# Minibinder variants against bacterial inorganic pyrophosphatase

The target is a bacterial inorganic pyrophosphatase.

Target sequence: MLPSARRARSPWSWRRPGTQGSTSVTSRSQDRSVDVFVEIPRGSRQKYELDKKTGRIRLDRVLFSSVHYPADYGFVMDTLAGDGDPLDALVVVEEPTFPGCVLPARPIGTLLMRDEEGEDEKILAVPSGDPRFDEVGDLRDLSKHWLREIENFFATYKELEDKRPPNISGWHGSTVAWRLIAKARARARRK

Starting binder: MSFNELPAKKNKDFYKKTFPDAGSEELKRRAKETFQVGFDYYKGNPKLLERVYEVLDLLMKQLS

This is the structural model for those sequences.
């Protein structure tokens, strides 16, 4: 048996009796997670970035507009996008984490956009192991307002930096998100 | 409490992957340096500071 109800052994103990029956219906979306290195916590106007050569977090800038990140923001670990940086990720959180937190998260979709530097895909995920998000496996399970806030933020947050607004192509669900992650993971393994 | 154990374990994995030749004391120093950003960011917010401290404390134990 579980010797302690508070033992958070995430690997395997949950195949045991109690609650396993009906939860298997959603287990596909909840069985898969990625590790997100959080650079910028939800609510921040400060744009922190990990310098991967030194392993230090540096403040790149304070955003020029009075806007704030709508979710925890960073990158999916062990990935490499086509531009040589890891794959970007947003994690919908109830309360923000902090710069440098590695947060396990379940991908539920992706925002596709293009800016002056090319394709810019952002994985959208929810925290693994947070019961507030246990019912969220795909975009349709999340409030549409979350998606609107994220789109609005990325459409406007660089407006005062003399940059052209990005072209936001739209959202795709978890299947596309996982295809992007798999491609980026394969690229990272080749390096 | 268990909510913070997963991030601490994942942070350990990050440091071991990023600095594979570093010993325990070097990894601890690097982790403290990175977490200082979170302490500075949340200055004046004791609830969120407590979380940064709790994850770091668990990570320090795991890096020992």
């Amino acid at each position: 048996m579980l010797p302690s109800a508070r033992r958070a052994r995430s690997p395997w103990s949950w195949r045991r009796p109690g609650t396993q029956g009906s939860t298997s219906v959603t287990s596909r979306s909840q069985d898969r997670s990625v590790d997100v290195f959080v650079e910028i916590p939800r609510g921040s106007r400060q744009k922190y970035e990990l310098d991967k050569k030194t392993g230090r977090i540096r403040l790149d800038r304070v955003l020029f507009s009075s806007v704030h990140y709508p979710a925890d923001y960073g990158f999916v670990m062990d990935t490499l996008a086509g531009d040589g940086d890891p794959l970007d990720a947003l994690v919908v959180v109830e309360e923000p984490t902090f710069p440098g937190c590695v947060l396990p998260a379940r991908p539920i979709g992706t925002l596709l956009m293009r800016d002056e530097e090319g394709e810019d895909e952002k994985i959208l995920a929810v925290p693994s192991g947070d019961p507030r998000f246990d019912e969220v496996g795909d975009l349709r399970d999340l409030s549409k307002h979350w998606l609107r806030e994220i789109e609005n933020f990325f459409a406007t947050y660089k407006e005062l930096e003399d940059k052209r607004p990005p072209n936001i192509s739209g959202w795709h669900g978890s299947t596309v998100a996982w295809r992007l992650i798999a491609k980026a993971r394969a690229r990272a393994r080749r390096k | 409490m268990s909510f913070n154990e997963l991030p601490a374990k994942k942070n350990k994995d990050f440091y071991k992957k990023t600095f594979p030749d570093a010993g325990s004391e070097e990894l601890k120093r690097r982790a403290k340096e990175t977490f200082q950003v979170g302490f500075d960011y949340y200055k004046g917010n004791p609830k969120l500071l407590e979380r940064v401290y709790e994850v770091l404390d668990l990570l320090m134990k795991q890096l020992s």

Binding has not been measured; every structure and effect described here is a computational prediction.

## Helix 2 beside target Y48

The first round substitutes V to L at position 37, in the binder's second helix, where valine sits against target Y48, I57 and P99. The substitution is predicted to be strongly deleterious, so the starting design remains the template, the best design so far. The variant cannot be placed reliably on the target. Both residues are hydrophobic, so the likely problem is shape, with leucine reaching further than the site allows.

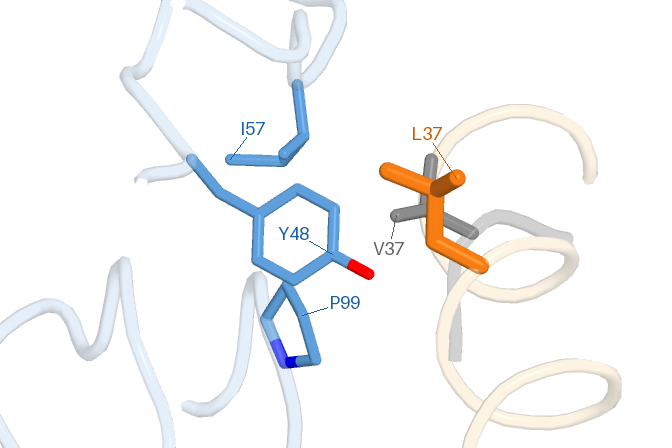
V to L at position 37, with the old side chain gray, the new one orange and target Y48, I57 and P99 blue. These views use one predicted model apiece and draw its polar contacts as dashes; the text counts only contacts that most of the models share.

## The N-terminus and helix 1

Next is S to M at position 2, a loop residue with no persistent target contact. This is predicted to be neutral, and the template keeps serine. Methionine finds no lasting partner either.

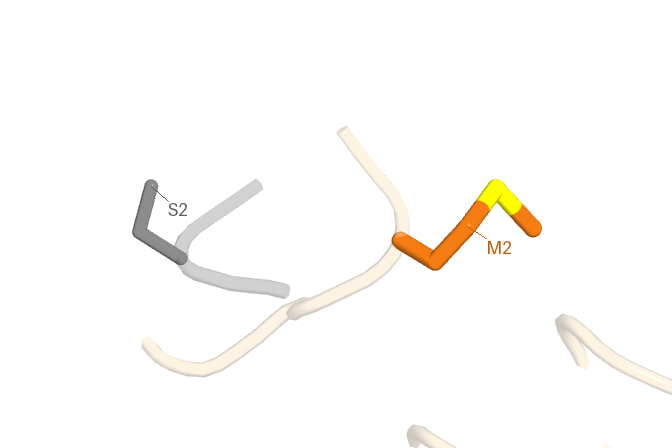
S to M at position 2, with the old binder superimposed on the new pose and no target residue near enough to draw.

In helix 1, P to K at position 7 replaces a proline that only grazes target C101 and V102. The predicted effect is positive, and this variant becomes the template. K7 rests against C101, and binder F3 gains contacts with target P104, P127 and G129, while binder R30 and R51 lose their hydrogen bonds to the backbone of target T54 and P96, respectively. Proline disrupts helical hydrogen bonding, so removing it may let this end of the helix settle onto the target.

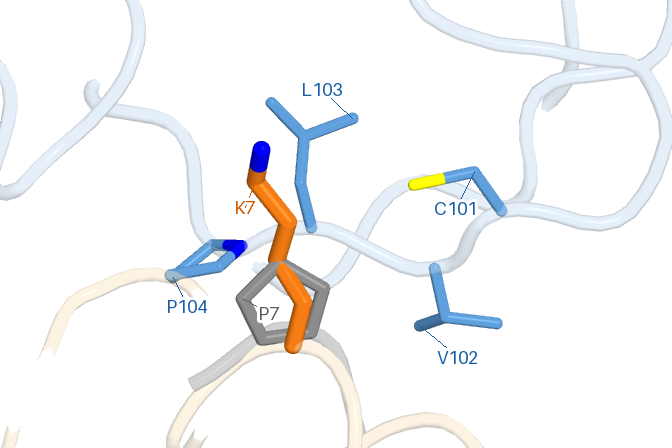
P to K at position 7, beside target C101, V102, L103 and P104.

One turn along, K to I at position 10 replaces a lysine that forms a salt bridge with target D35 and lies against V102 and P104. Predicted affinity is far lower, and K10 stays. No dependable model of the complex emerges. Isoleucine offers hydrocarbon but cannot pair with D35, which suggests that the charge matters here, although β-branching may also strain the helix.

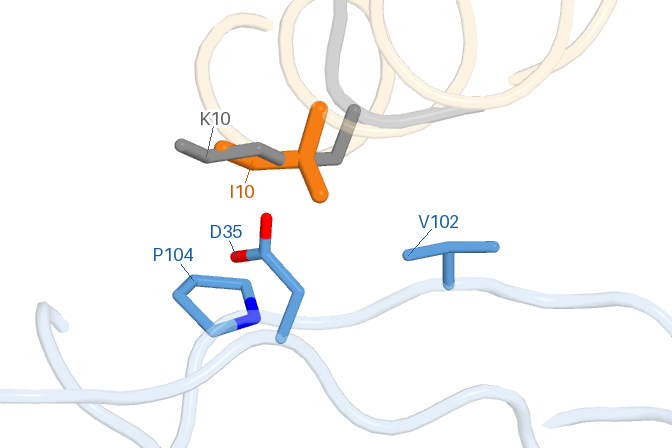
K to I at position 10, with target D35, V102 and P104.

The following round makes F to Y at position 3, where the ring touches target P104 and the stretch from P127 to D130. The substitution is computed to be favorable and is carried forward. Y3 hydrogen-bonds to the backbone of target P104 and S128 and trades the D130 contact for L103; elsewhere, binder F14 loses touch with target V102. The hydroxyl probably helps by fastening an already well-packed ring to the target's main chain.

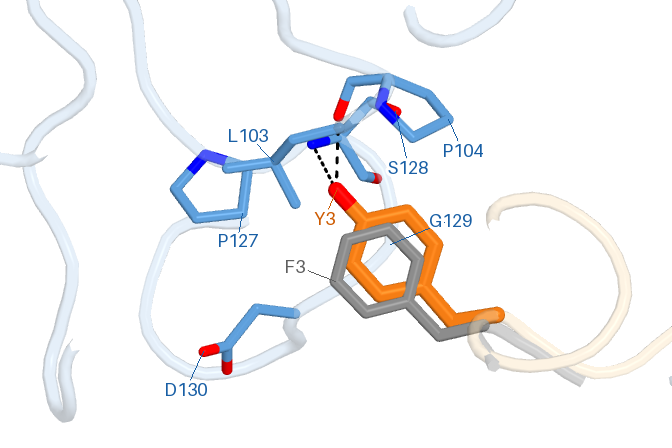
F to Y at position 3, with the old binder overlaid on the new pose, among target L103, P104 and P127 to D130.

N to Y at position 11 replaces an asparagine that contacts target V102 and hydrogen-bonds to the backbone of G100 and V102. This is predicted to be severely damaging, leaving the template unchanged. The variant has no trustworthy bound arrangement. Presumably a large ring cannot fit where a short amide approaches the target's backbone so closely.

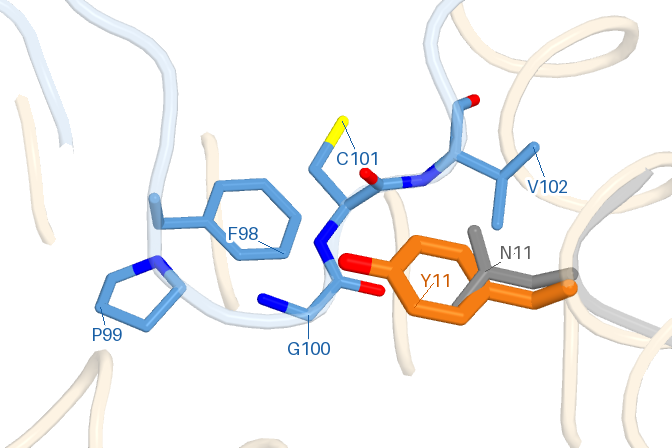
N to Y at position 11, with the variant superimposed on the earlier pose beside target F98 to V102.

## The end of helix 3

Q to E at position 62 alters a residue that has no regular contact with the target. The substitution is predicted to be beneficial, and E62 joins the template. Glutamate makes no stable contact either, so the interface does not explain the gain; an effect on the binder's overall charge is one possibility.

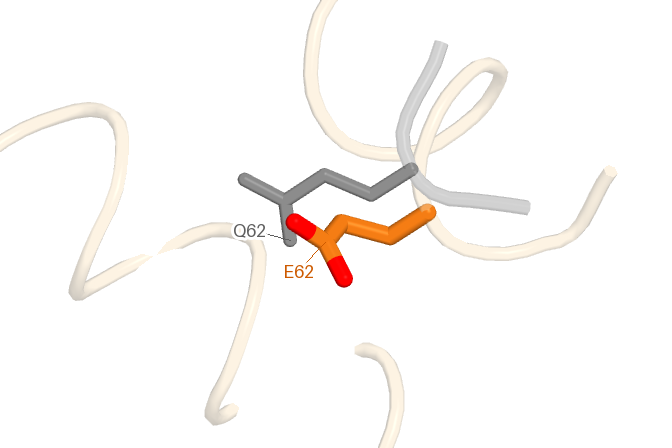
Q to E at position 62, with no target residue close enough to show.

## Helices 1 and 2 around target F98 to P104

N to L at position 11 replaces the asparagine, which now touches target V102 and hydrogen-bonds to the G100 backbone. The predicted effect is strongly negative, and N11 is retained. Leucine still meets V102 but makes no hydrogen bond. Since a residue close to asparagine in size fares badly, as tyrosine does, the site seems to need a compact polar group.

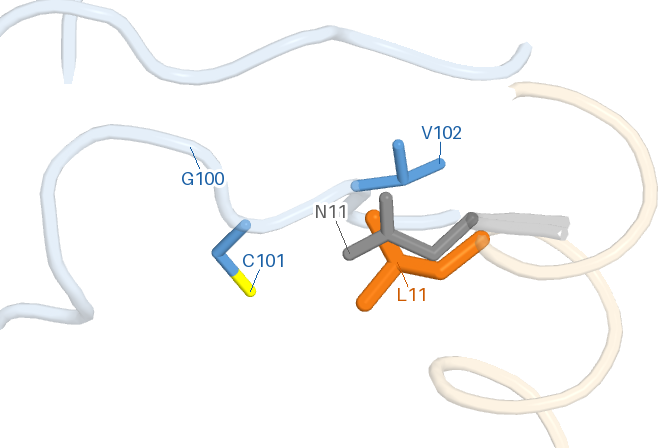
N to L at position 11, next to target G100, C101 and V102.

F to Y at position 14 adds a hydroxyl to a ring nestled against target F37, L50 and M77. Predicted affinity is lower, so phenylalanine stays. Y14 keeps F37 and M77 but exchanges L50 for V102. Binder K7, K10 and N11 gain interactions, whereas Y3 loses its hydrogen bonds and its contact with target L103. A hydroxyl probably suits this hydrophobic patch poorly, and accommodating it may shift helix 1.

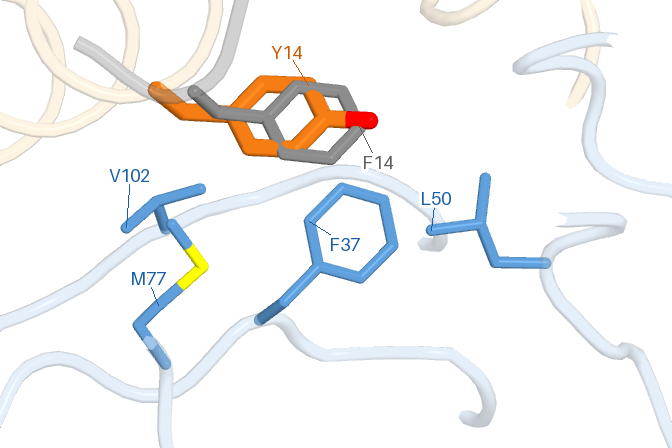
F to Y at position 14, with target F37, L50, M77 and V102.

On helix 2, G to S at position 38 puts a side chain where glycine just brushes target F98 and P99. It is predicted to be tolerated without benefit, and the template keeps glycine. Serine contacts F98 and hydrogen-bonds to the P99 backbone, while binder F19 reaches target T54. These gains may only offset the cost of stripping water from the hydroxyl.

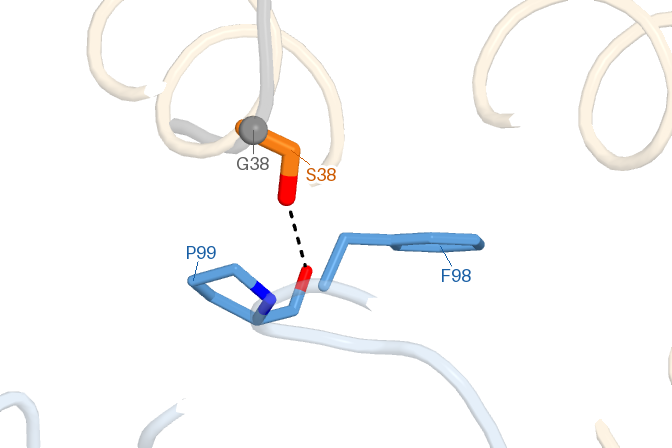
G to S at position 38, beside target F98 and P99.

A turn earlier, T to Y at position 34 replaces a threonine that leans on target I57. This is computed to be highly unfavorable and is not kept. Y34 spreads over target F37, L50, G55 and I57 and hydrogen-bonds to the G55 backbone. Helix 1 gains some interactions too, but Y3 loses its hydrogen bonds and its packing against target P104. The bulky ring may thus win local contacts by levering the binder out of a better position.

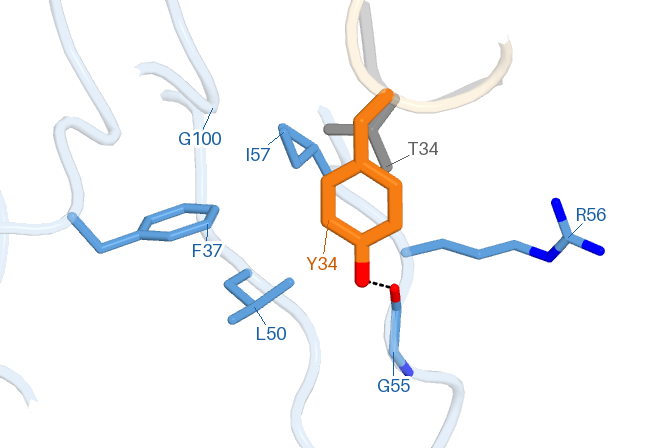
T to Y at position 34, among target F37, L50, G55, R56, I57 and G100.

Y to F at position 3 removes the hydroxyl from a residue that contacts target L103, P104, P127 and G129 and hydrogen-bonds to the P104 and S128 backbone. Predicted affinity is much lower, and Y3 remains. Phenylalanine preserves the packing but not the hydrogen bonds, and renewed interactions of binder K7 with target C101 and binder N11 with target V102 do not compensate. This again points to the hydroxyl, though the contacts do not explain why the loss exceeds the earlier gain.

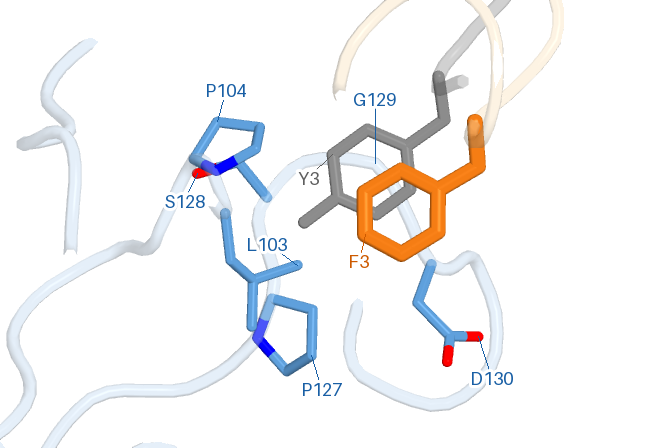
Y to F at position 3, with target L103, P104 and P127 to D130.

## Charged side chains on helices 3 and 1

K to R at position 47, in helix 3, exchanges a lysine that forms a salt bridge with target E95. Predicted affinity is essentially unchanged, and lysine stays. Arginine makes the same bridge, suggesting that either positive side chain serves.

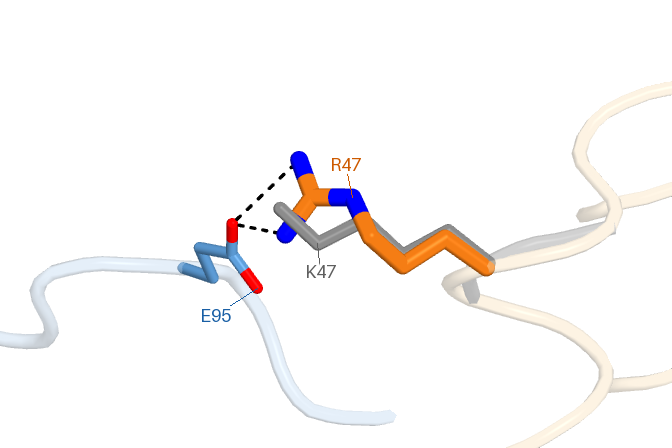
K to R at position 47, with the old binder overlaid on the new pose beside target E95.

Back on helix 1, K to D at position 7 reverses the charge of a residue now resting on target L103. The substitution is predicted to be very damaging, so the template keeps K7. The variant's placement is too uncertain to read contacts from. Aspartate is a weak helix former, but so is the original proline, which does allow a defined complex. Its negative charge may therefore contribute, being awkward beside nonpolar residues and perhaps repelled by target D35.

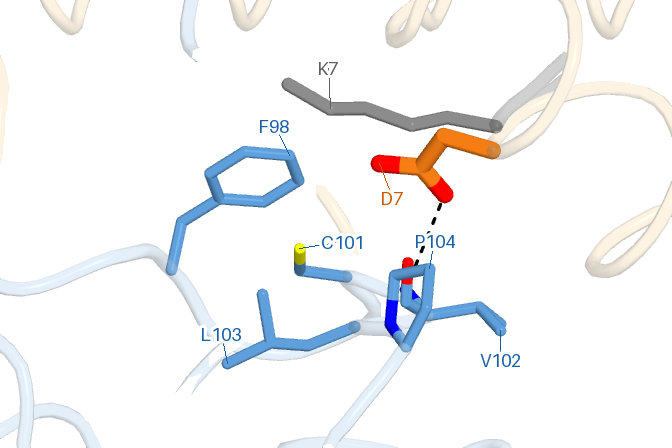
K to D at position 7, with target F98 and C101 to P104.

R to A at position 51 truncates a helix 3 arginine that lies against target E95 and forms a salt bridge with it. The substitution is predicted to be neutral and is not adopted. Alanine merely skims target F98. The bridge appears dispensable, perhaps because binder K47 also pairs with E95.

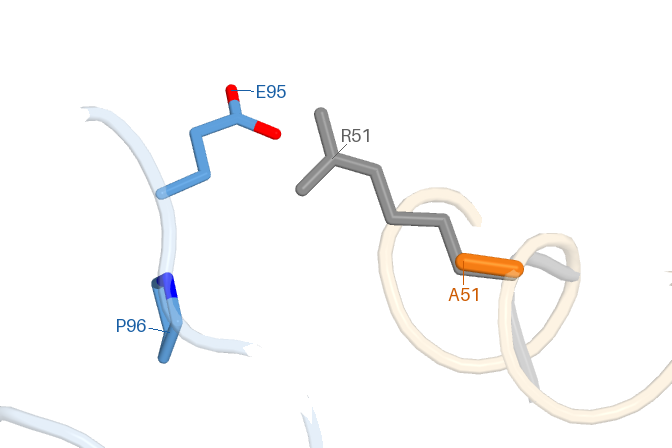
R to A at position 51, near target E95 and P96.

## The whole interface

The best design of the series carries P to K at position 7, F to Y at position 3 and Q to E at position 62. Its predicted affinity is far higher than that of the start, and its interface is modelled with confidence.

Final binder: MSYNELKAKKNKDFYKKTFPDAGSEELKRRAKETFQVGFDYYKGNPKLLERVYEVLDLLMKELS

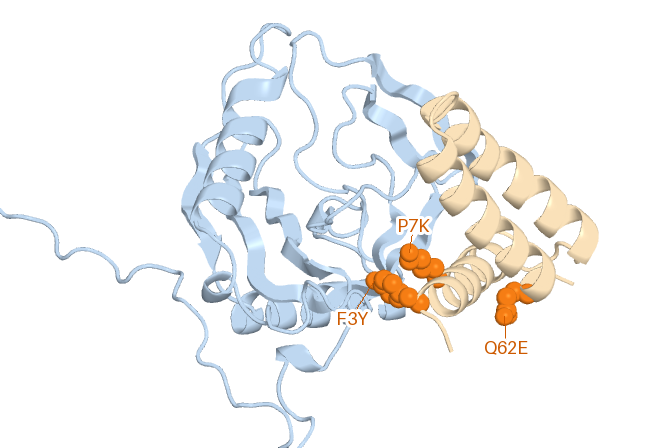
The final complex, with the target pale blue, the binder pale orange and side chains that differ from the start as orange spheres.

On helix 1, the predictions favor precisely placed polar groups: tyrosine at position 3 for the backbone of target P104 and S128, lysine at 10 for target D35, and asparagine at 11 for the backbone of target G100. They prefer lysine to proline or aspartate at 7, and phenylalanine to tyrosine at 14, against target F37, L50 and M77.

On helix 2, they favor compact side chains near target I57, with threonine at 34 and valine at 37. Binder F35, Y42, V52 and V55 surround target F98, and binder Y41 lies against target Y48, although no round tests these positions. On helix 3, either lysine or arginine suits position 47, arginine at 51 is optional, and glutamate is preferred at 62 for reasons that remain unclear.

The predictions argue against extra bulk at 11, 34 or 37, nonpolar replacements at 10 or 11, and aspartate at 7. They also disfavor new contacts that come at the expense of the hydrogen bonds made by binder Y3.